User: A lone tryptophan sits among aliphatic side chains at this site on a GINS subunit domain-containing protein from Nitrososphaerota. How do swaps in a 69-residue minibinder affect its fit?

Target: MDINQLTKVHNIGHILEDVKVRFKKDTKIDLFSVNIEAKENDVQNIPRWLASIFEENDIVEVQVQDMGVDLLRALSRERIAGTDHLSALKSDFYVRLNTYIETKKGVEREKLNISMQDLVLLRLGKIIHLARSAPMNPDLEQKLTYEEKTLFQLIHKASSDFKECVLGGK

Starting binder: MTLKEFYSEHQKEFDKSYEELKKKGFSEEDIKKIIKFLRISAFFAFLQGKGFNPSEEEIKELIKEEEKN

In silico complex, binder last:
């Protein structure tokens, strides 16, 4: 099992996630499974892949999110939740955060990277604990990012294989 | 259901989407990109509606389709 292949599959999922855009003109486009109806200056969430093409054609303006506030809130909630409870993050949180950090320089970028590292390491410990104990369930799944779902599955399988090897038949 | 079976079953709807984009004045290059991701997005939505995790082989097919030009 190749972690890079599993990560690529989950990255396909985040490409399909929505981004917030402001429409620069009245737009109505009806496609299989994707319907866009907006007036000029409407703000809507549309798929990332569509937003990029619409932006190139001057149909939308992609709205930049202030992920700095989101990161600090996420870190605070994670610390408050304690060692045995995982707080919720949206599936694309790390992808959006990495994109946001790339736009920053100097001290601000360094502070964001430190806070992101703190959050990642804190959640890693909780995920390891939860994954070795039980398989993924729906309530837990909605709390994990794409990368963390991949991580959870790999740890659970490794833990289960190890237990079978050592305890097998018992 | 394979990815190719899904595309074949819904080819008429993807053709309609192509014509809609053409009517709206998108370039052929942009239409190609939109249709590629629309196919992937629709298949992903179908899998999510079934509540089923794709097999490793289906995962490899999705990666291949995403990497097409």
């Amino acid at each position: 099992m190749d972690i890079n292949q599993l990560t690529k599959v989950h990255n396909i999922g985040h490409i399909l996630e929505d981004v917030k855009v402001r429409f620069k003109k009245d737009t109505k486009i009806d496609l299989f499974s994707v319907n866009i109806e907006a007036k000029e200056n409407d703000v809507q969430n549309i798929p990332r892949w569509l937003a990029s093409i619409f932006e190139e054609n001057d149909i939308v303006e992609v709205q930049v999110q202030d992920m700095g506030v989101d990161l600090l809130r996420a870190l605070s909630r994670e610390r408050i939740a304690g060692t045995d409870h995982l707080s919720a993050l949206k599936s694309d949180f790390y992808v959006r955060l990495n994109t946001y950090i790339e736009t920053k320089k100097g001290v601000e970028r360094e502070k964001l990277n430190i806070s992101m590292q703190d959050l990642v390491l804190l959640r890693l410990g909780k995920i390891i604990h939860l994954a070795r104990s039980a398989p993924m369930n729906p309530d837990l799944e909605q709390k994990l990012t794409y990368e963390e779902k991949t991580l959870f599955q790999l740890i659970h399988k490794a833990s289960s294989d190890f237990k079978e090897c050592v305890l097998g038949g018992k | 259901m394979t990815l190719k079976e899904f595309y074949s079953e819904h080819q008429k709807e993807f053709d309609k989407s192509y014509e809609e984009l053409k009517k709206k004045g998108f370039s052929e290059e942009d239409i190609k990109k939109i249709i590629k991701f629309l196919r992937i997005s629709a298949f992903f939505a179908f899998l999510q509606g079934k509540g089923f995790n794709p097999s490793e082989e289906e995962i490899k097919e999705l990666i291949k389709e995403e990497e097409k030009n």

Advisor: That is the target's Trp49, on a helix, with Phe32 on a nearby loop. Every structure and change in binding here is computed, with nothing measured. Each mutant is compared with the baseline, the best design so far.

User: What do H10V, S17M, D30F and K60H do?

Advisor: They are predicted to be severely damaging. On binder helix 1, Val10 loses the target's Phe32, and Met17 lacks serine's hydrogen bond to that residue's backbone. New contacts from binder Phe30 to target Phe54, and binder His60 to target Gln5, apparently cannot compensate.

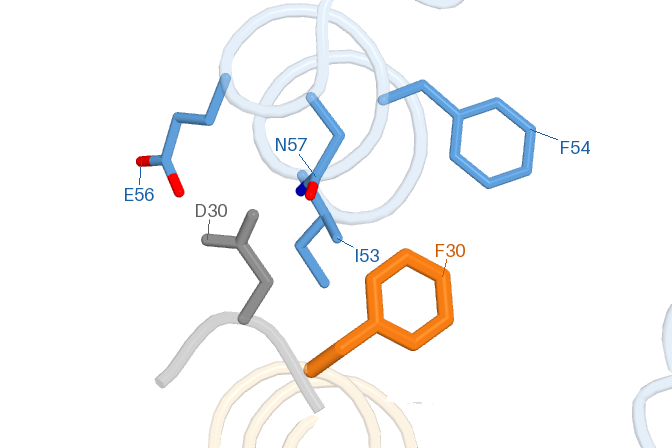
D30F near target Ile53, Phe54, Glu56 and Asn57, with the old side chain gray, the new one orange and target residues blue. Each close-up shows one of several predicted models, with close polar atoms joined by dashes; a bond that most other predictions lack is treated as absent in the text.

User: And K24S, F37Q and S41I?

Advisor: This mutant is predicted to be very damaging, with no reliable placement on the target. Binder Lys24 previously bonded to the target's Lys28 backbone, while binder Phe37 and Ser41 lay against its Trp49. Polar glutamine may suit that greasy surface poorly.

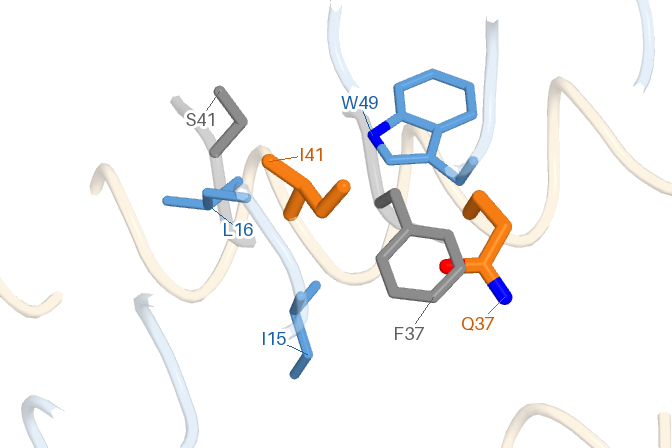
F37Q and S41I with target Ile15, Leu16 and Trp49.

User: What about L21F, D30M and K60Y?

Advisor: The combination is predicted to be highly damaging. Binder Phe21 adds target Ile29, and binder Tyr60 reaches the target's N-terminal end. However, binder Met30 loses the hydrogen bond to target Asn57, and binder Ser17 and Glu20 slip off target Leu31, possibly displaced by the bulkier Phe21.

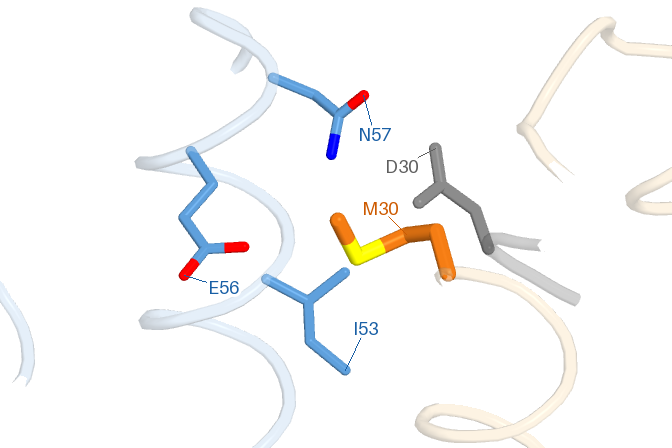
D30M beside target Ile53, Glu56 and Asn57.

User: F37L, F44N and I59V?

Advisor: These are predicted to be damaging. Binder Val59 adds target Met1 and Gln5. On helix 2, though, Leu37 keeps target Trp49 but loses Ile15, and Asn44 sets a polar group against target Leu16, probably a poorer match than a ring.

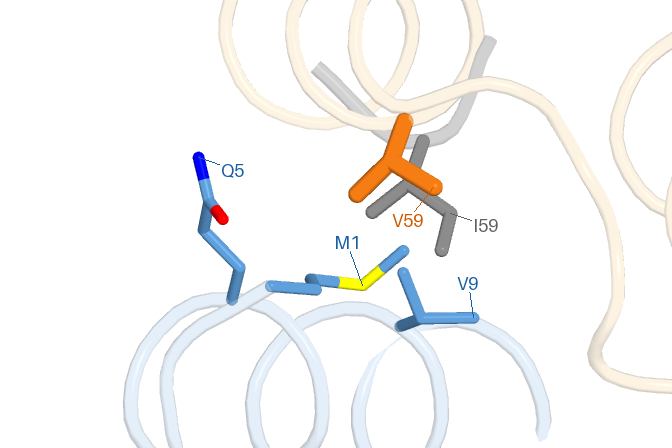
I59V with target Met1, Gln5 and Val9.

User: How about E13L, E20Q, I59P and E66D?

Advisor: They are predicted to be severely damaging, leaving the binding arrangement uncertain. The original side chains met the target's Phe32, Asp30 backbone, Val9 and Ile12, respectively. Proline may disrupt helix 3, but no swap is isolated.

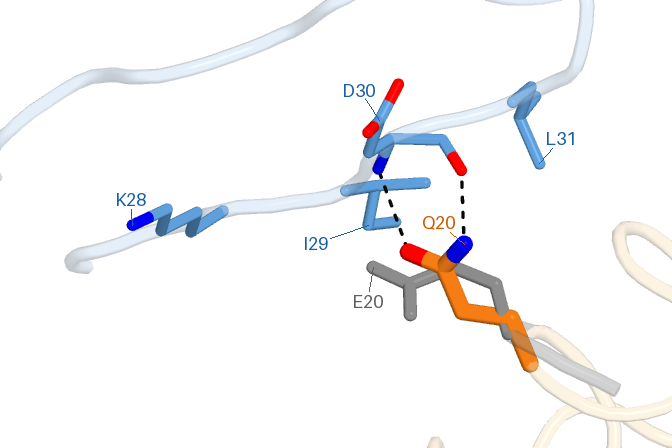
E20Q near target Lys28, Ile29, Asp30 and Leu31.

User: I34V, F37T and I59L?

Advisor: This set is predicted to be damaging. Binder Val34 trades target Leu50 for Trp49, and binder Leu59 adds target Met1. Binder Thr37 loses target Ile15, suggesting that the smaller side chain underfills this patch.

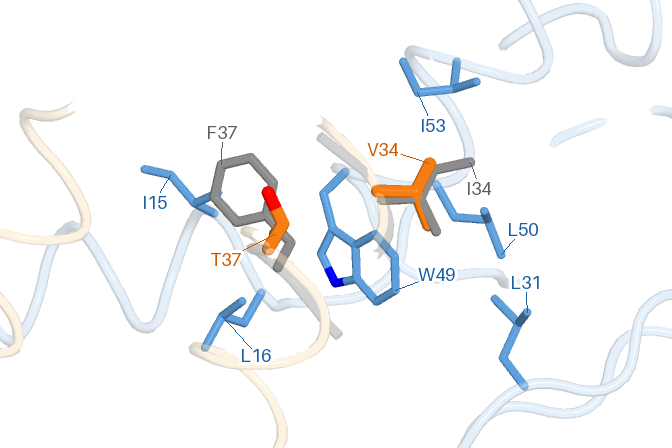
I34V and F37T with target Ile15, Leu16, Trp49, Leu50 and Ile53.

User: F37W, K60E and E61D?

Advisor: They are predicted to be advantageous, and become the baseline. Binder Trp37 retains target Ile15 and Trp49 and extends to Ile12 and Leu16. Its broader ring is the likeliest cause, since binder positions 60 and 61 hardly engage the target before or after.

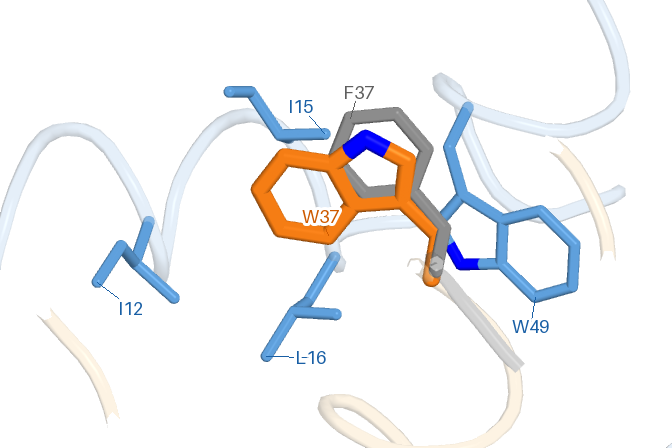
F37W among target Ile12, Ile15, Leu16 and Trp49.

User: What happens with E13V, E20K and E56N?

Advisor: The mutant is predicted to be very damaging. Binder Lys20 removes a like-charge pairing with target Asp30 and keeps the backbone bond, yet loses target Leu31. Binder Ser17 also releases target Leu31 and Phe32, which may outweigh the better charge match.

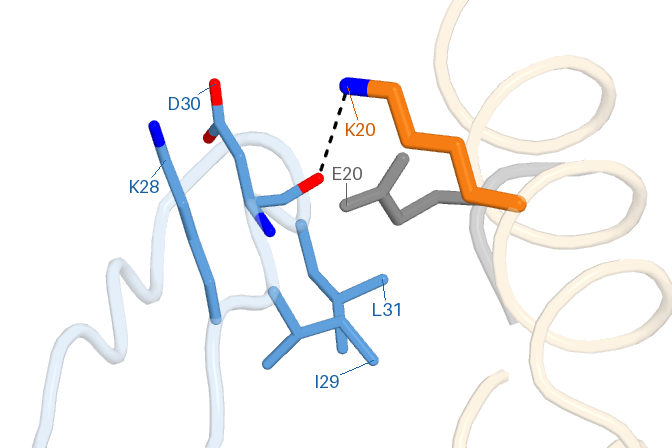
E20K beside target Lys28, Ile29, Asp30 and Leu31.

User: F14Y, A42P, E66R and E67R?

Advisor: Together they are predicted to be damaging. Binder Tyr14 keeps target Phe32, but binder Pro42 loses it and may distort helix 2. The helix 3 arginines give up contact with target Ile12 and a salt bridge to target Lys8.

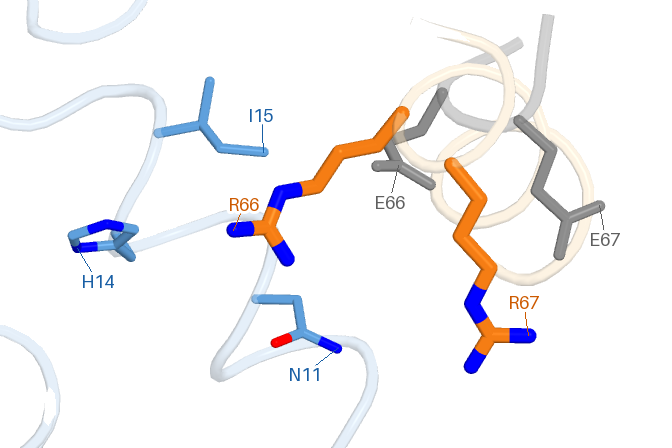
E66R and E67R near target Asn11, His14 and Ile15, with the old binder overlaid on the new pose.

User: F26M, L38I, E56M and E67D?

Advisor: These are predicted to be highly damaging. In the binder's loop, Phe26 lay against target Ile29, Phe54, Asn57 and Ile59, whereas methionine only grazes that area. Binder Ile38, branched closer to its backbone, loses target Val34 and Trp49. Binder Asp67 loses target Lys8, though binder Glu60 takes over that salt bridge.

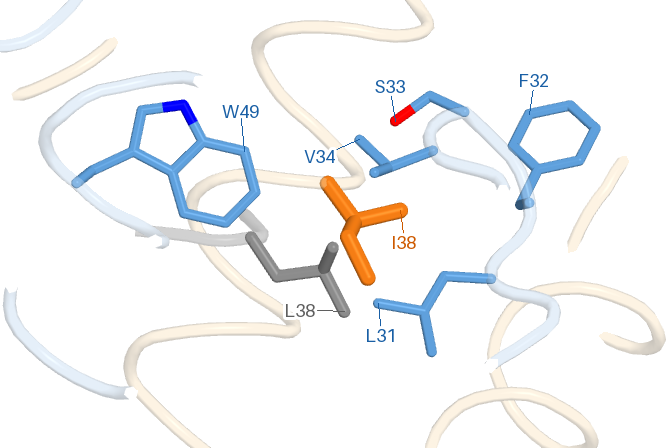
L38I with target Leu31, Phe32, Val34 and Trp49.

User: S17D, W37F, I63L and E67K?

Advisor: They are predicted to be severely damaging. Binder Phe37 surrenders target Ile12 and Leu16, and binder Lys67 cannot pair with the equally positive target Lys8. Binder Leu63 moves from target Gln5, Lys8 and Val9 to Ile12, while binder Asp17 preserves serine's backbone bond.

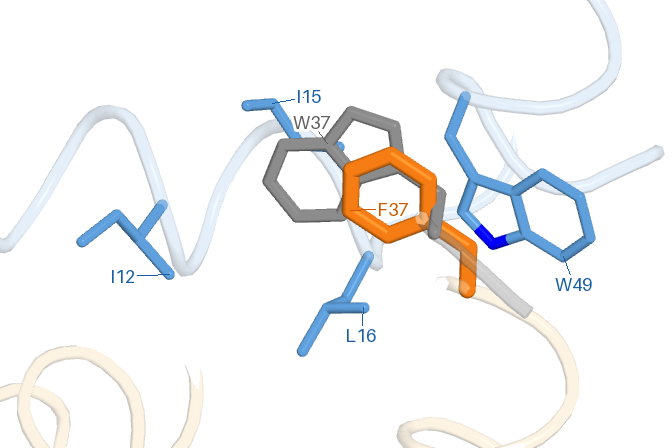
W37F with target Ile12, Ile15, Leu16 and Trp49.

User: S17P, S41R, L62I and E66M?

Advisor: This combination is predicted to be very damaging. Binder Pro17 cannot donate a hydrogen bond to the target's Phe32 backbone and may kink helix 1. Binder Arg41 contacts target Val34 instead of Trp49, while both helix 3 replacements touch target Ile12.

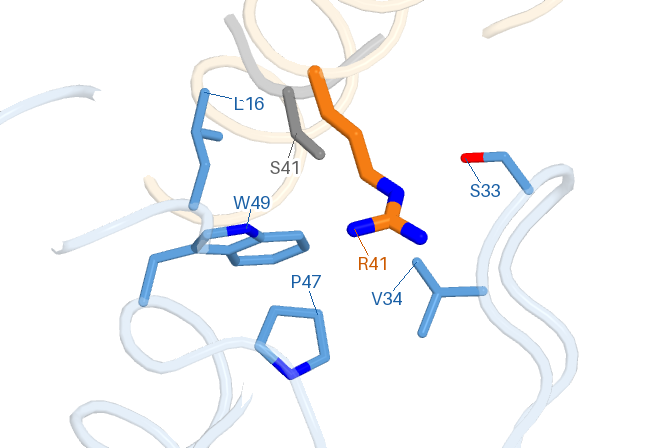
S41R near target Leu16, Val34, Pro47 and Trp49.

User: D30N, A42Y, E56N and E66S?

Advisor: They are predicted to be tolerated, with little change, so the baseline stays. Binder Asn30 sheds both the repulsion from target Glu56 and the bond to target Asn57, which may offset each other. Binder Tyr42 and Ser66 retain target Phe32 and Ile12, respectively.

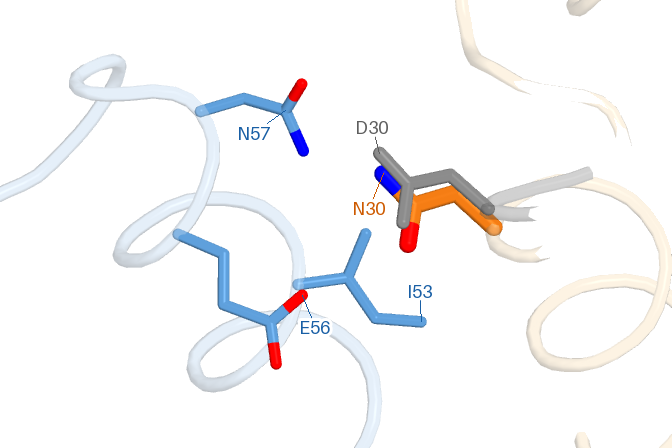
D30N beside target Ile53, Glu56 and Asn57.

User: K24I, F26M, L38I and A42S?

Advisor: These are predicted to be damaging. Binder Ile24 loses lysine's bond to the target's Lys28 backbone, binder Met26 leaves target Ile29 and Ile59, and binder Ile38 again misses target Val34. Looser contact along the target's strands is a plausible cause.

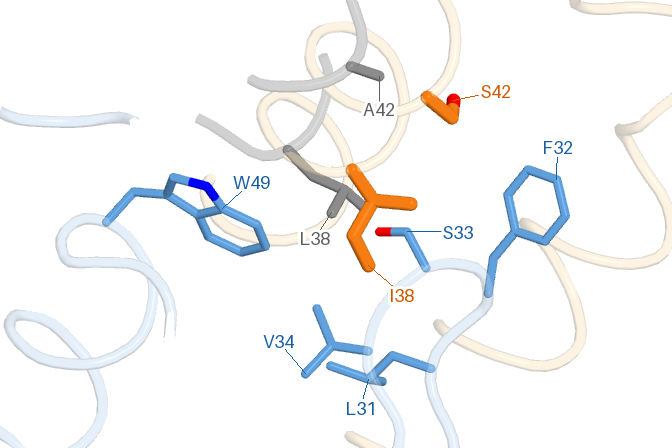
L38I and A42S with target Leu31, Phe32, Val34 and Trp49.

User: K16R, D30T, F44Y and E56Q?

Advisor: This mutant is predicted to be advantageous and replaces the baseline. Binder Arg16 forms a salt bridge and backbone bond with target Asp30, which lysine did not engage. Neutral binder Thr30 ends the repulsion from target Glu56, which now pairs with binder Lys33. Binder Tyr44 extends from target Leu16 to Ile12 and Gly13, and binder Gln56 bonds to target Gln5. Any of these could contribute.

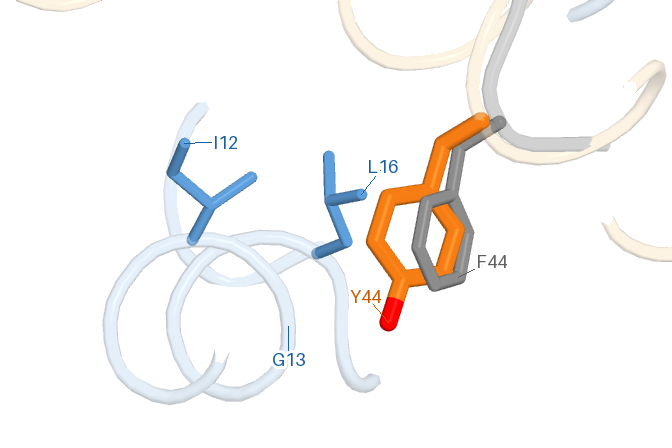
F44Y with target Ile12, Gly13 and Leu16.

User: K24G, T30S and W37Q?

Advisor: They are predicted to be severely damaging. Binder Gly24 loses target Lys28 and Ile29, and binder Gln37 keeps target Trp49 but loses Ile15 and Leu16. A new bond from binder Ser30 to target Asn57 evidently falls short of compensating.

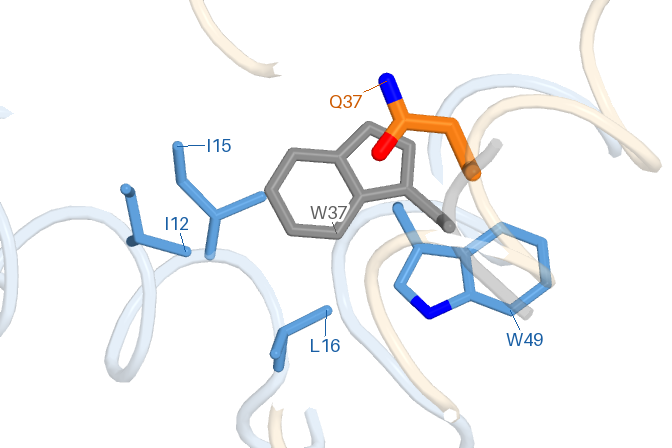
W37Q with target Ile12, Ile15, Leu16 and Trp49.

User: Which design comes out best?

Advisor: The one carrying K16R, D30T, F37W, F44Y, E56Q, K60E and E61D, whose interface is confidently predicted.

Final binder: MTLKEFYSEHQKEFDRSYEELKKKGFSEETIKKIIKWLRISAFYAFLQGKGFNPSQEEIEDLIKEEEKN

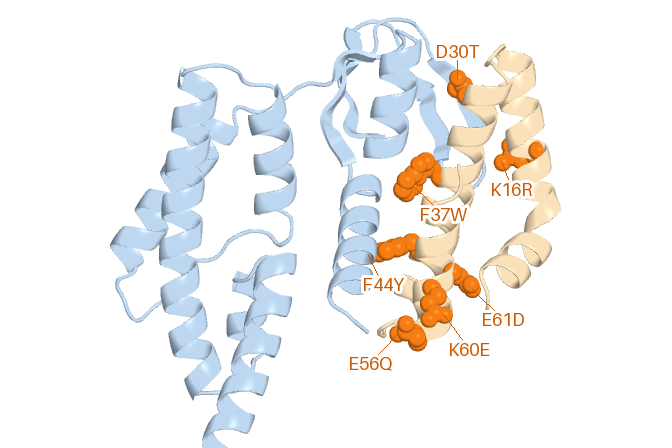
The final complex, with the target pale blue, the binder pale orange and side chains that differ from the start as orange spheres.

User: So what does this target want?

Advisor: The predictions favor broad aromatics at binder positions 37 and 44: tryptophan across target Ile15, Leu16 and Trp49, and tyrosine over target Ile12 and Gly13. Binder Leu21, Phe26, Ile34 and Leu38 extend the hydrophobic face, while binder His10, Glu13 and Phe14 surround target Phe32.

They also favor hydrogen bonds to the target's backbone from binder Arg16, Ser17, Glu20 and Lys24, a small neutral residue at binder position 30, and salt bridges from binder Arg16, Lys33 and Glu67 to target Asp30, Glu56 and Lys8, respectively.

Because swaps always come in groups, individual preferences remain inferences. The changes to avoid appear to be shrinking binder position 37, replacing binder Lys24, Phe26 or Leu38, making binder position 67 positive, and putting proline inside the helices.